Designing a nanobody against an SH3 domain-containing protein from Enterobacterales

Target sequence: MKALIILLLSFSPMISHAEDYCSSVSDKADTERAIIPSSDSGYKVSGKGRAYFYSAPDEKCAIKNLFIIPGDLVNASADYNNYTYIMYFTKDGKDVEGWVKSNQLTPTGTGIGPSDNN

Starting nanobody, numbered sequentially along the chain: QVQLVESGGGLVQAGGSLRLSCAASGRTFITNARGWFRQAQGKEREFVATINLNNGNTYYTNSVKGRFTISRDDATNTVYLQMNSLKPEDTAIYYCAARDGLYDEVGLDPDDYNYWGQGTQVTVSS

The predicted pose of the binder on its target:
């Protein structure tokens, strides 16, 4: 019997890396997320403490040291699994985007484009 | 992501000098610190020097103060470690690391850093 089974086992472990896990969660979120209309996109960081960015909407996917703080204004585009995908602009106009826990965000009642709630 | 590439390691006699370089590429604009760490054989990785990219402040472990200087070149996104008066106890693999952050807070613990280079060997012979 050939060692083909051993070769297949050699290639399998790459999926177990944390980056691979979070990429698969992100892919699933991309197909299943609930879209936030641009007219409702205004949010602020609320509550106490730091609001960390996540590379995918999962507890294991936090980005160390990358956070925003209460009072920061963001634009939200999607919800998934108690995470909200947001965009935050730095002072020099660069954009930072990622998932943030939904319970750390509060709507401002503003957004981009017409206010459609008549 | 951020990629880091170290260069400038090698073999040098005690009392000599080396300059390490760490070139960064990728989404570096969200990083707020670049640091150097080292690991000698059989020891834990230890802090050597860090530079806060937002305010320019530098930090050194006590055993290298006055001998090592960290600096940066804004145009090339490169950080340097000038190592003078080298001693055999400076022998180690030297790693460049980068820390994410949108604010001025930086840490000196290896666990505080997000991205790591592959390392460059520095060997100081007596």

All structures and binding outcomes here were computed, and none was measured.

Variant 1. The changes were I30Y in CDR1 and G101Y in CDR3. Binder Ile30 had grazed target Leu66 and Val96, and binder Gly101 had grazed target Asn65 and Leu66. With these changes, the binder was predicted to grip the target more loosely than the incumbent, the best design so far and at this point the starting one. No reliable pose emerged. One or both aromatic rings may have been too bulky for these positions.

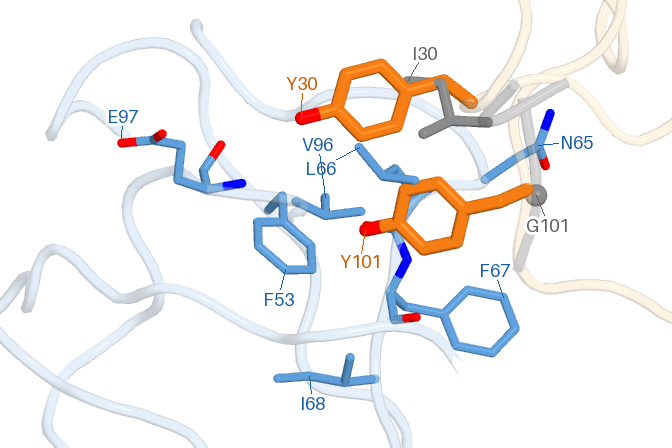
I30Y and G101Y overlaid on the incumbent's pose near target Asn65, Leu66 and Val96, with old side chains gray, new ones orange and target residues blue. Throughout, dashed lines are the polar contacts of just the one model drawn; only those that persist from model to model count as bonds in the text.

Variant 2. E105S and D111P both lay in CDR3. Binder Glu105 had formed a salt bridge with target Arg50, and the backbone of binder Asp111 had hydrogen-bonded to target Lys64. Predicted affinity slipped, and the binder could not be placed with confidence. Serine has no charge to pair with arginine, and proline restricts the backbone and removes its amide hydrogen, so either could have been responsible.

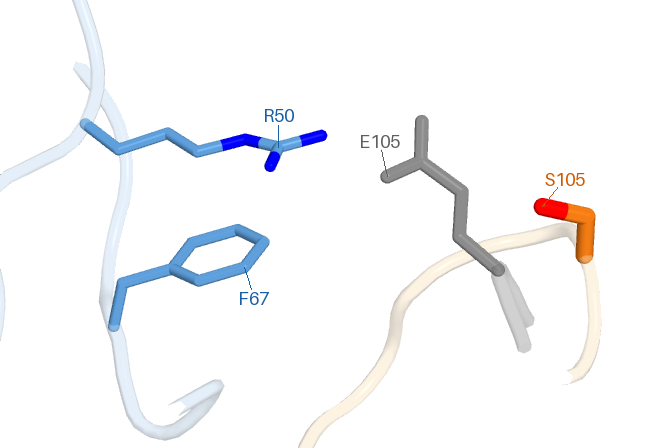
E105S overlaid on the incumbent's pose beside target Arg50 and Phe67.

Variant 3. This combined I30L and N32R in CDR1 with R99L in CDR3. Binder Ile30 had lightly touched target Leu66 and Val96, Asn32 had no steady contact, and Arg99 had both hydrogen-bonded to and packed against target Asn65. The binder was expected to hold on more loosely than the incumbent, and its pose was uncertain. Leucine at 99 cannot make a side-chain hydrogen bond, a plausible cost, although the changes were not tested separately.

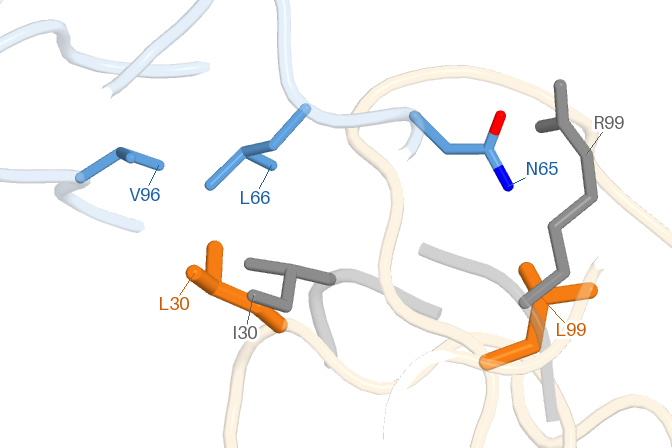
I30L and R99L with target Asn65, Leu66 and Val96.

Variant 4. The changes were F29P in CDR1 and G101A and N114Q in CDR3. Binder Phe29 had rested against target Lys94, Gly101 had skimmed target Asn65 and Leu66, and Asn114 had hydrogen-bonded to target Asn65 and the backbone of Lys64. The set was likely a setback, and it gave no dependable pose. Glutamine keeps the amide but carries it farther out, perhaps beyond its partners, while proline and alanine may have restricted the loops.

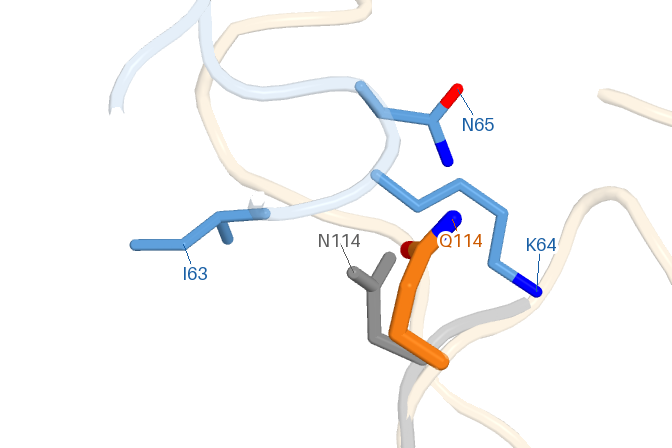
N114Q overlaid on the incumbent's pose near target Ile63, Lys64 and Asn65.

Variant 5. I30L was paired with D100I in CDR3. Binder Ile30 had only brushed target Leu66 and Val96, and Asp100 had only brushed the target loop from Ile63 to Leu66. The binder likely bound far tighter, and this variant became the incumbent. Leu30 packed against target Val96, and Ile100 against target Asn65 and Leu66. The binder also gained a backbone hydrogen bond from Phe29 to target Lys94 and packing between Leu102 and target Val96. Replacing a carboxylate with hydrocarbon probably suited this largely nonpolar patch, and leucine's shape may have fitted Val96 better, but neither change can take the credit alone.

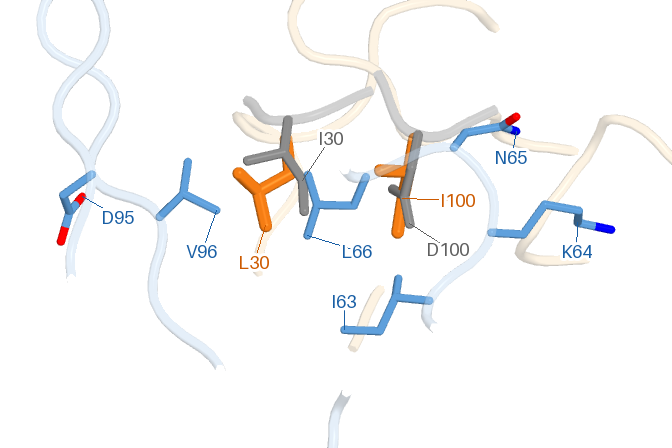
D100I and I30L with target Ile63 through Leu66 and Val96.

Variant 6. F29K and Y103V altered CDR1 and CDR3, respectively. In the incumbent, binder Phe29 had packed against target Lys94 and bonded to it through the backbone, while Tyr103 had lain against target Phe67. The modelled grip was far looser than the incumbent's. Lys29 hardly reached Lys94, Val103 had no steady contact, and the salt bridge from binder Glu105 to target Arg50 disappeared. New contacts from binder Leu30 to target Leu66 and binder Asn54 to target Lys94 did not compensate. The two lysines may have repelled each other, and valine was probably too short to replace the ring.

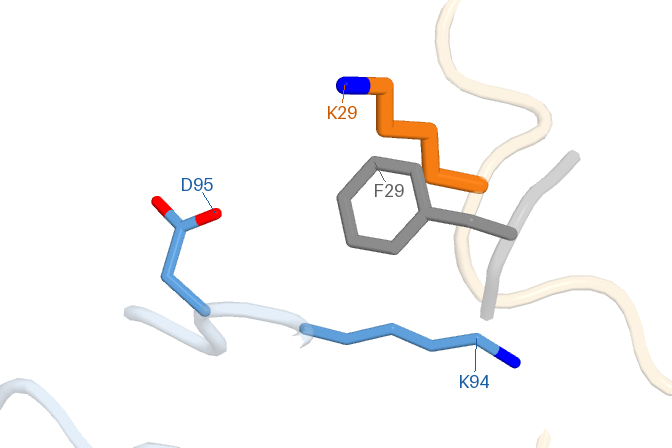
F29K beside target Lys94 and Asp95.

Variant 7. N32R, N57I and G107A fell in CDR1, CDR2 and CDR3, respectively, and none of the old residues had a steady target contact. Predicted affinity climbed, and all were carried forward in a new incumbent. The new side chains made no steady contact either. Binder Tyr103 gained packing on target Ile69, while the Phe29 backbone bond to target Lys94, Ile100's packing on target Leu66 and Leu102's packing on target Val96 were lost. These contacts do not explain the gain, which may have come from loop shape.

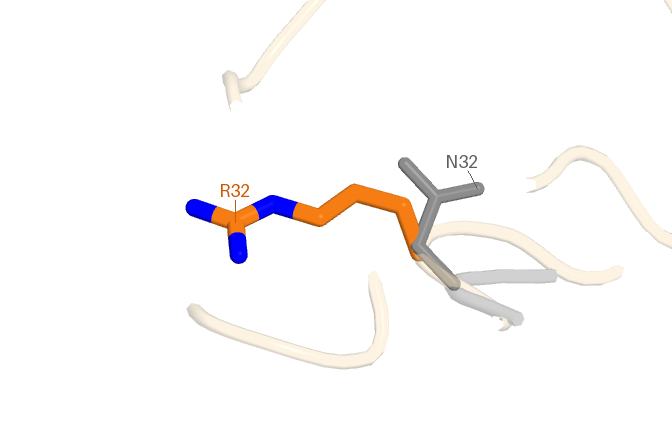
N32R, with no target residue close enough to be drawn.

Variant 8. F29S and T31V both lay in CDR1. Binder Phe29 had packed against target Lys94, and Thr31 had no steady partner. The binder was predicted to hold on more tightly than the incumbent, and this variant took its place. Ser29 kept the packing and restored the backbone hydrogen bond to Lys94, while Val31 made no steady contact. A smaller side chain may have let the backbone settle against the target, though an indirect effect of Val31 remained possible.

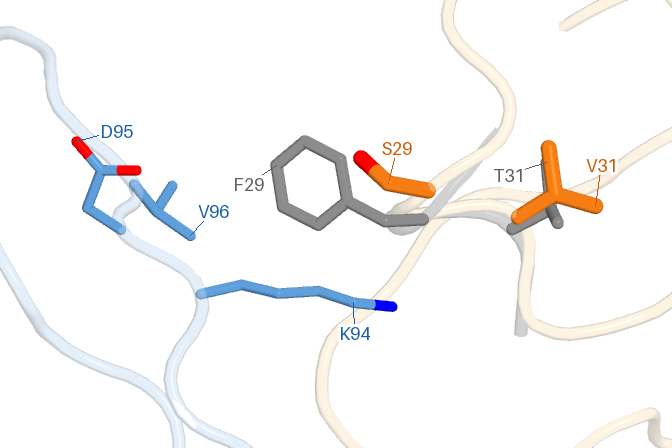
F29S and T31V near target Lys94, Asp95 and Val96.

Variant 9. R99S, G101T and Y113W were all in CDR3. Binder Arg99 had hydrogen-bonded to and packed against target Asn65, Gly101 had lightly touched target Asn65 and Leu66, and the backbone of Tyr113 had bonded to target Lys64. The set was likely a large setback, with no trustworthy pose. Serine lacks arginine's reach, and threonine or tryptophan may have crowded the loop.

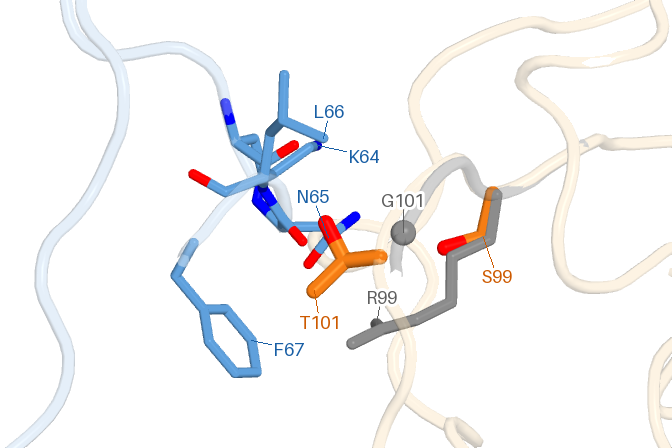
G101T and R99S overlaid on the incumbent's pose near target Lys64 through Phe67.

Variant 10. The changes were Y103W and E105A. Binder Tyr103 had packed against target Phe67 and Ile69 and hydrogen-bonded to target Asp72. Binder Glu105 had paired with target Arg50 and leaned on Phe67. The binder likely bound far more loosely, and no pose could be settled on. Tryptophan is larger than tyrosine and lacks its hydroxyl, while alanine cannot form a salt bridge, so both polar contacts were probably at risk.

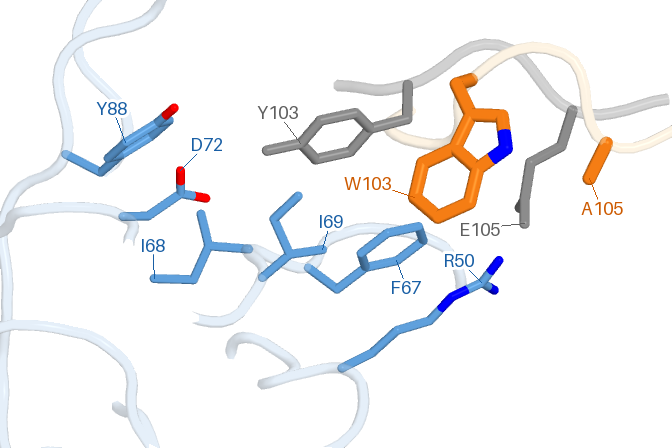
Y103W and E105A overlaid on the incumbent's pose near target Arg50, Phe67, Ile69 and Asp72.

Variant 11. S29A and Y113F each removed a hydroxyl. Binder Ser29 had packed against target Lys94 and bonded to it through the backbone, and the backbone of Tyr113 had bonded to target Lys64. The predicted grip was about as tight as the incumbent's, so the incumbent stayed. Ala29 lost the packing, but both backbone hydrogen bonds survived. Such bonds do not use the side chain, which probably explains why the hydroxyls were dispensable.

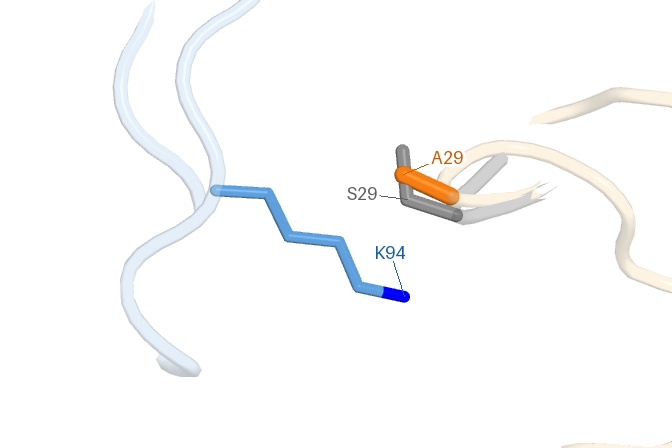
S29A beside target Lys94.

Variant 12. L30H and L102R replaced leucines in CDR1 and CDR3. Both had packed against target Leu66 and Val96, and binder Leu102 also against target Tyr88. Computed affinity fell sharply, and the binder had no convincing placement. Polar histidine and charged arginine were probably poor partners for this hydrophobic patch, since burying such groups costs them their interactions with water.

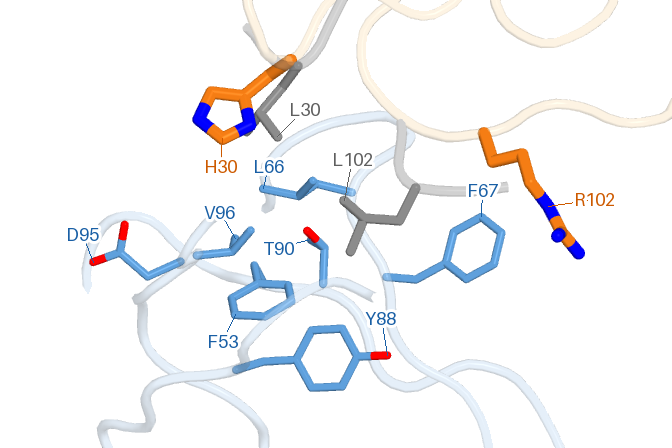
L102R and L30H overlaid on the incumbent's pose near target Leu66, Tyr88 and Val96.

Variant 13. D111A and N114R lay toward the end of CDR3. The backbone of binder Asp111 had bonded to target Lys64, and Asn114 had bonded to target Asn65 and the Lys64 backbone. The binder was expected to hold on far more loosely than the incumbent, and no reliable pose was found. Arginine may have been too long to reproduce asparagine's bonds, and both changes made the loop more positive beside a target lysine.

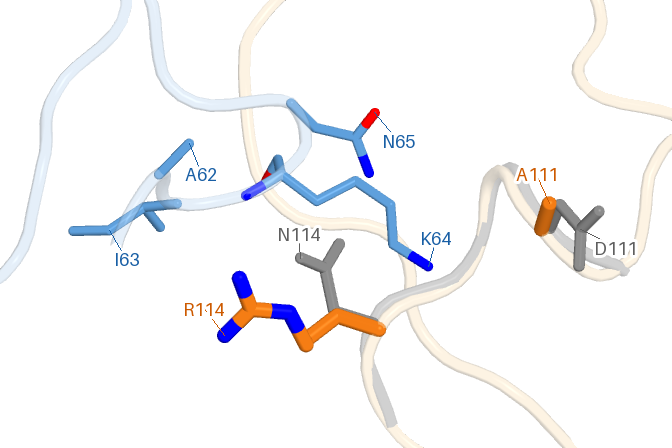
N114R and D111A overlaid on the incumbent's pose near target Ile63, Lys64 and Asn65.

Variant 14. The changes were G101P and D112I. Binder Gly101 had grazed target Asn65 and Leu66, and the backbone of Asp112 had hydrogen-bonded to Asn65. The pair was likely a major setback, leaving the pose unresolved. Every replacement of Gly101 so far had accompanied a predicted loss, suggesting a need for glycine's small size or flexibility, though none was made alone.

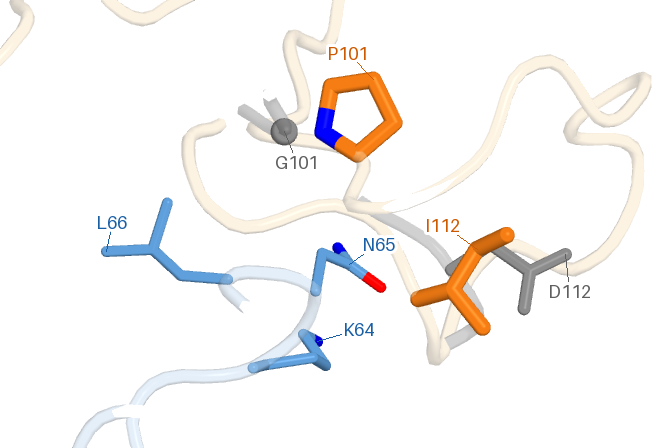
G101P and D112I overlaid on the incumbent's pose near target Lys64, Asn65 and Leu66.

Variant 15. This combined R99H, E105Y and N114S. Binder Arg99 and Asn114 had both hydrogen-bonded to target Asn65, with Arg99 also packing on it and Asn114 also bonding to the target Lys64 backbone. Binder Glu105 had engaged target Arg50 and Phe67. The binder likely bound much more loosely. His99 kept only the packing, Ser114 kept only the bond to Lys64, and Tyr105 had no steady contact. The backbone bond of binder Asp111 shifted from Lys64 to Asn65. Losing the salt bridge along with the side-chain bonds to Asn65 probably accounted for the drop.

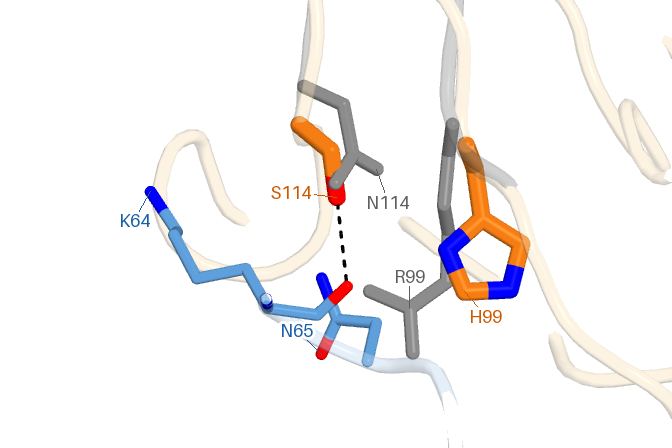
N114S and R99H beside target Lys64 and Asn65.

Variant 16. I100T and E105T placed threonines in CDR3. Binder Ile100 had by now only skimmed target Ile63 through Leu66, while Glu105 had paired with target Arg50 and packed on Phe67. The modelled grip was far looser than the incumbent's, with no dependable pose. The missing negative charge at 105 was a likely cause, although a more polar residue at 100 may have contributed.

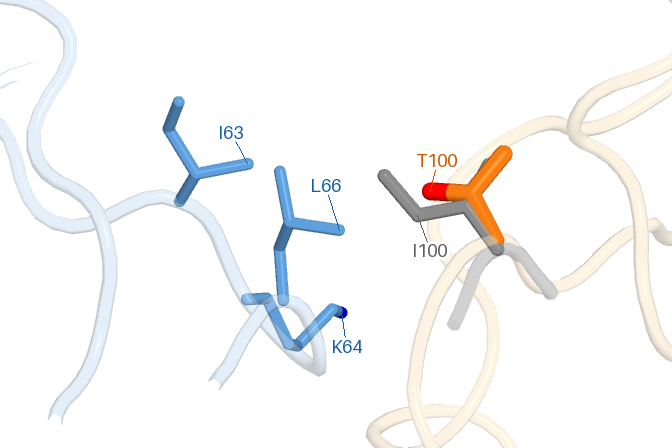
I100T overlaid on the incumbent's pose near target Ile63, Lys64 and Leu66.

Variant 17. L102S was paired with E105Y. Binder Leu102 had packed against target Leu66, Tyr88 and Val96, and Glu105 had contacted target Arg50 and Phe67. Predicted affinity dropped steeply, and the binder could not be confidently positioned. Serine was probably too small and polar to cover the patch, and tyrosine could not supply the salt bridge.

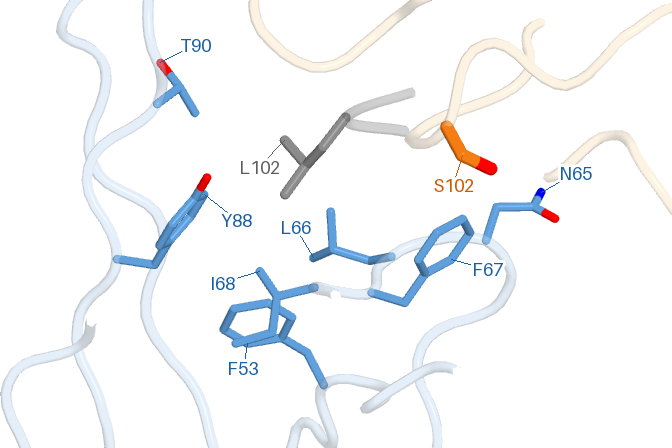
L102S overlaid on the incumbent's pose near target Leu66, Phe67 and Tyr88.

The best design overall was variant 8, which carried F29S, I30L, T31V, N32R, N57I, D100I and G107A. It was predicted to bind far better than the starting nanobody, with a confidently modelled interface.

Final sequence: QVQLVESGGGLVQAGGSLRLSCAASGRTSLVRARGWFRQAQGKEREFVATINLNNGITYYTNSVKGRFTISRDDATNTVYLQMNSLKPEDTAIYYCAARIGLYDEVALDPDDYNYWGQGTQVTVSS

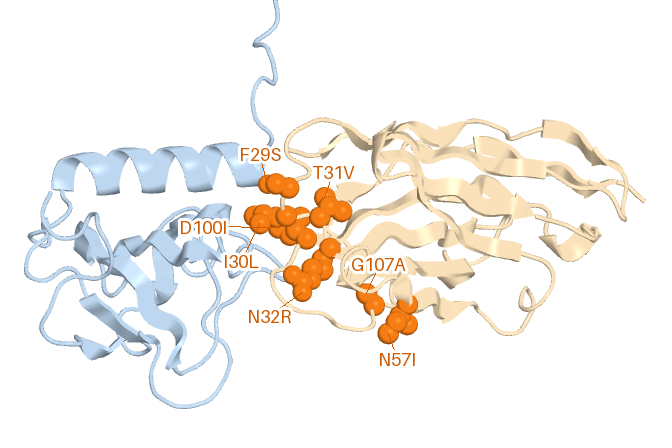
The whole final complex, with the target pale blue, the binder pale orange and the side chains that differ from the start as orange spheres.

Because changes always came in groups, the preference at any single position remained an inference. The predictions favored hydrophobic side chains against target Leu66, Tyr88 and Val96, supplied by binder Leu30 and Leu102, with isoleucine nearby at 100. They favored tyrosine at binder 103, to cover target Phe67 and Ile69 and bond to Asp72, and glutamate at 105, to pair with target Arg50. At the target's Lys64 and Asn65, they favored hydrogen bonds from binder Arg99, Asn114 and the backbone of residues 111 to 113. Beside target Lys94, a small serine or alanine at binder 29 served, and phenylalanine was tolerated at 113.

The predictions argued against polar or charged residues at binder 30 and 102, added positive charge facing the target's lysines, and proline at 29, 101 or 111. They also favored leaving Arg99, Gly101, Tyr103, Glu105 and Asn114 in place, since every variant that replaced one of them was predicted to bind more weakly.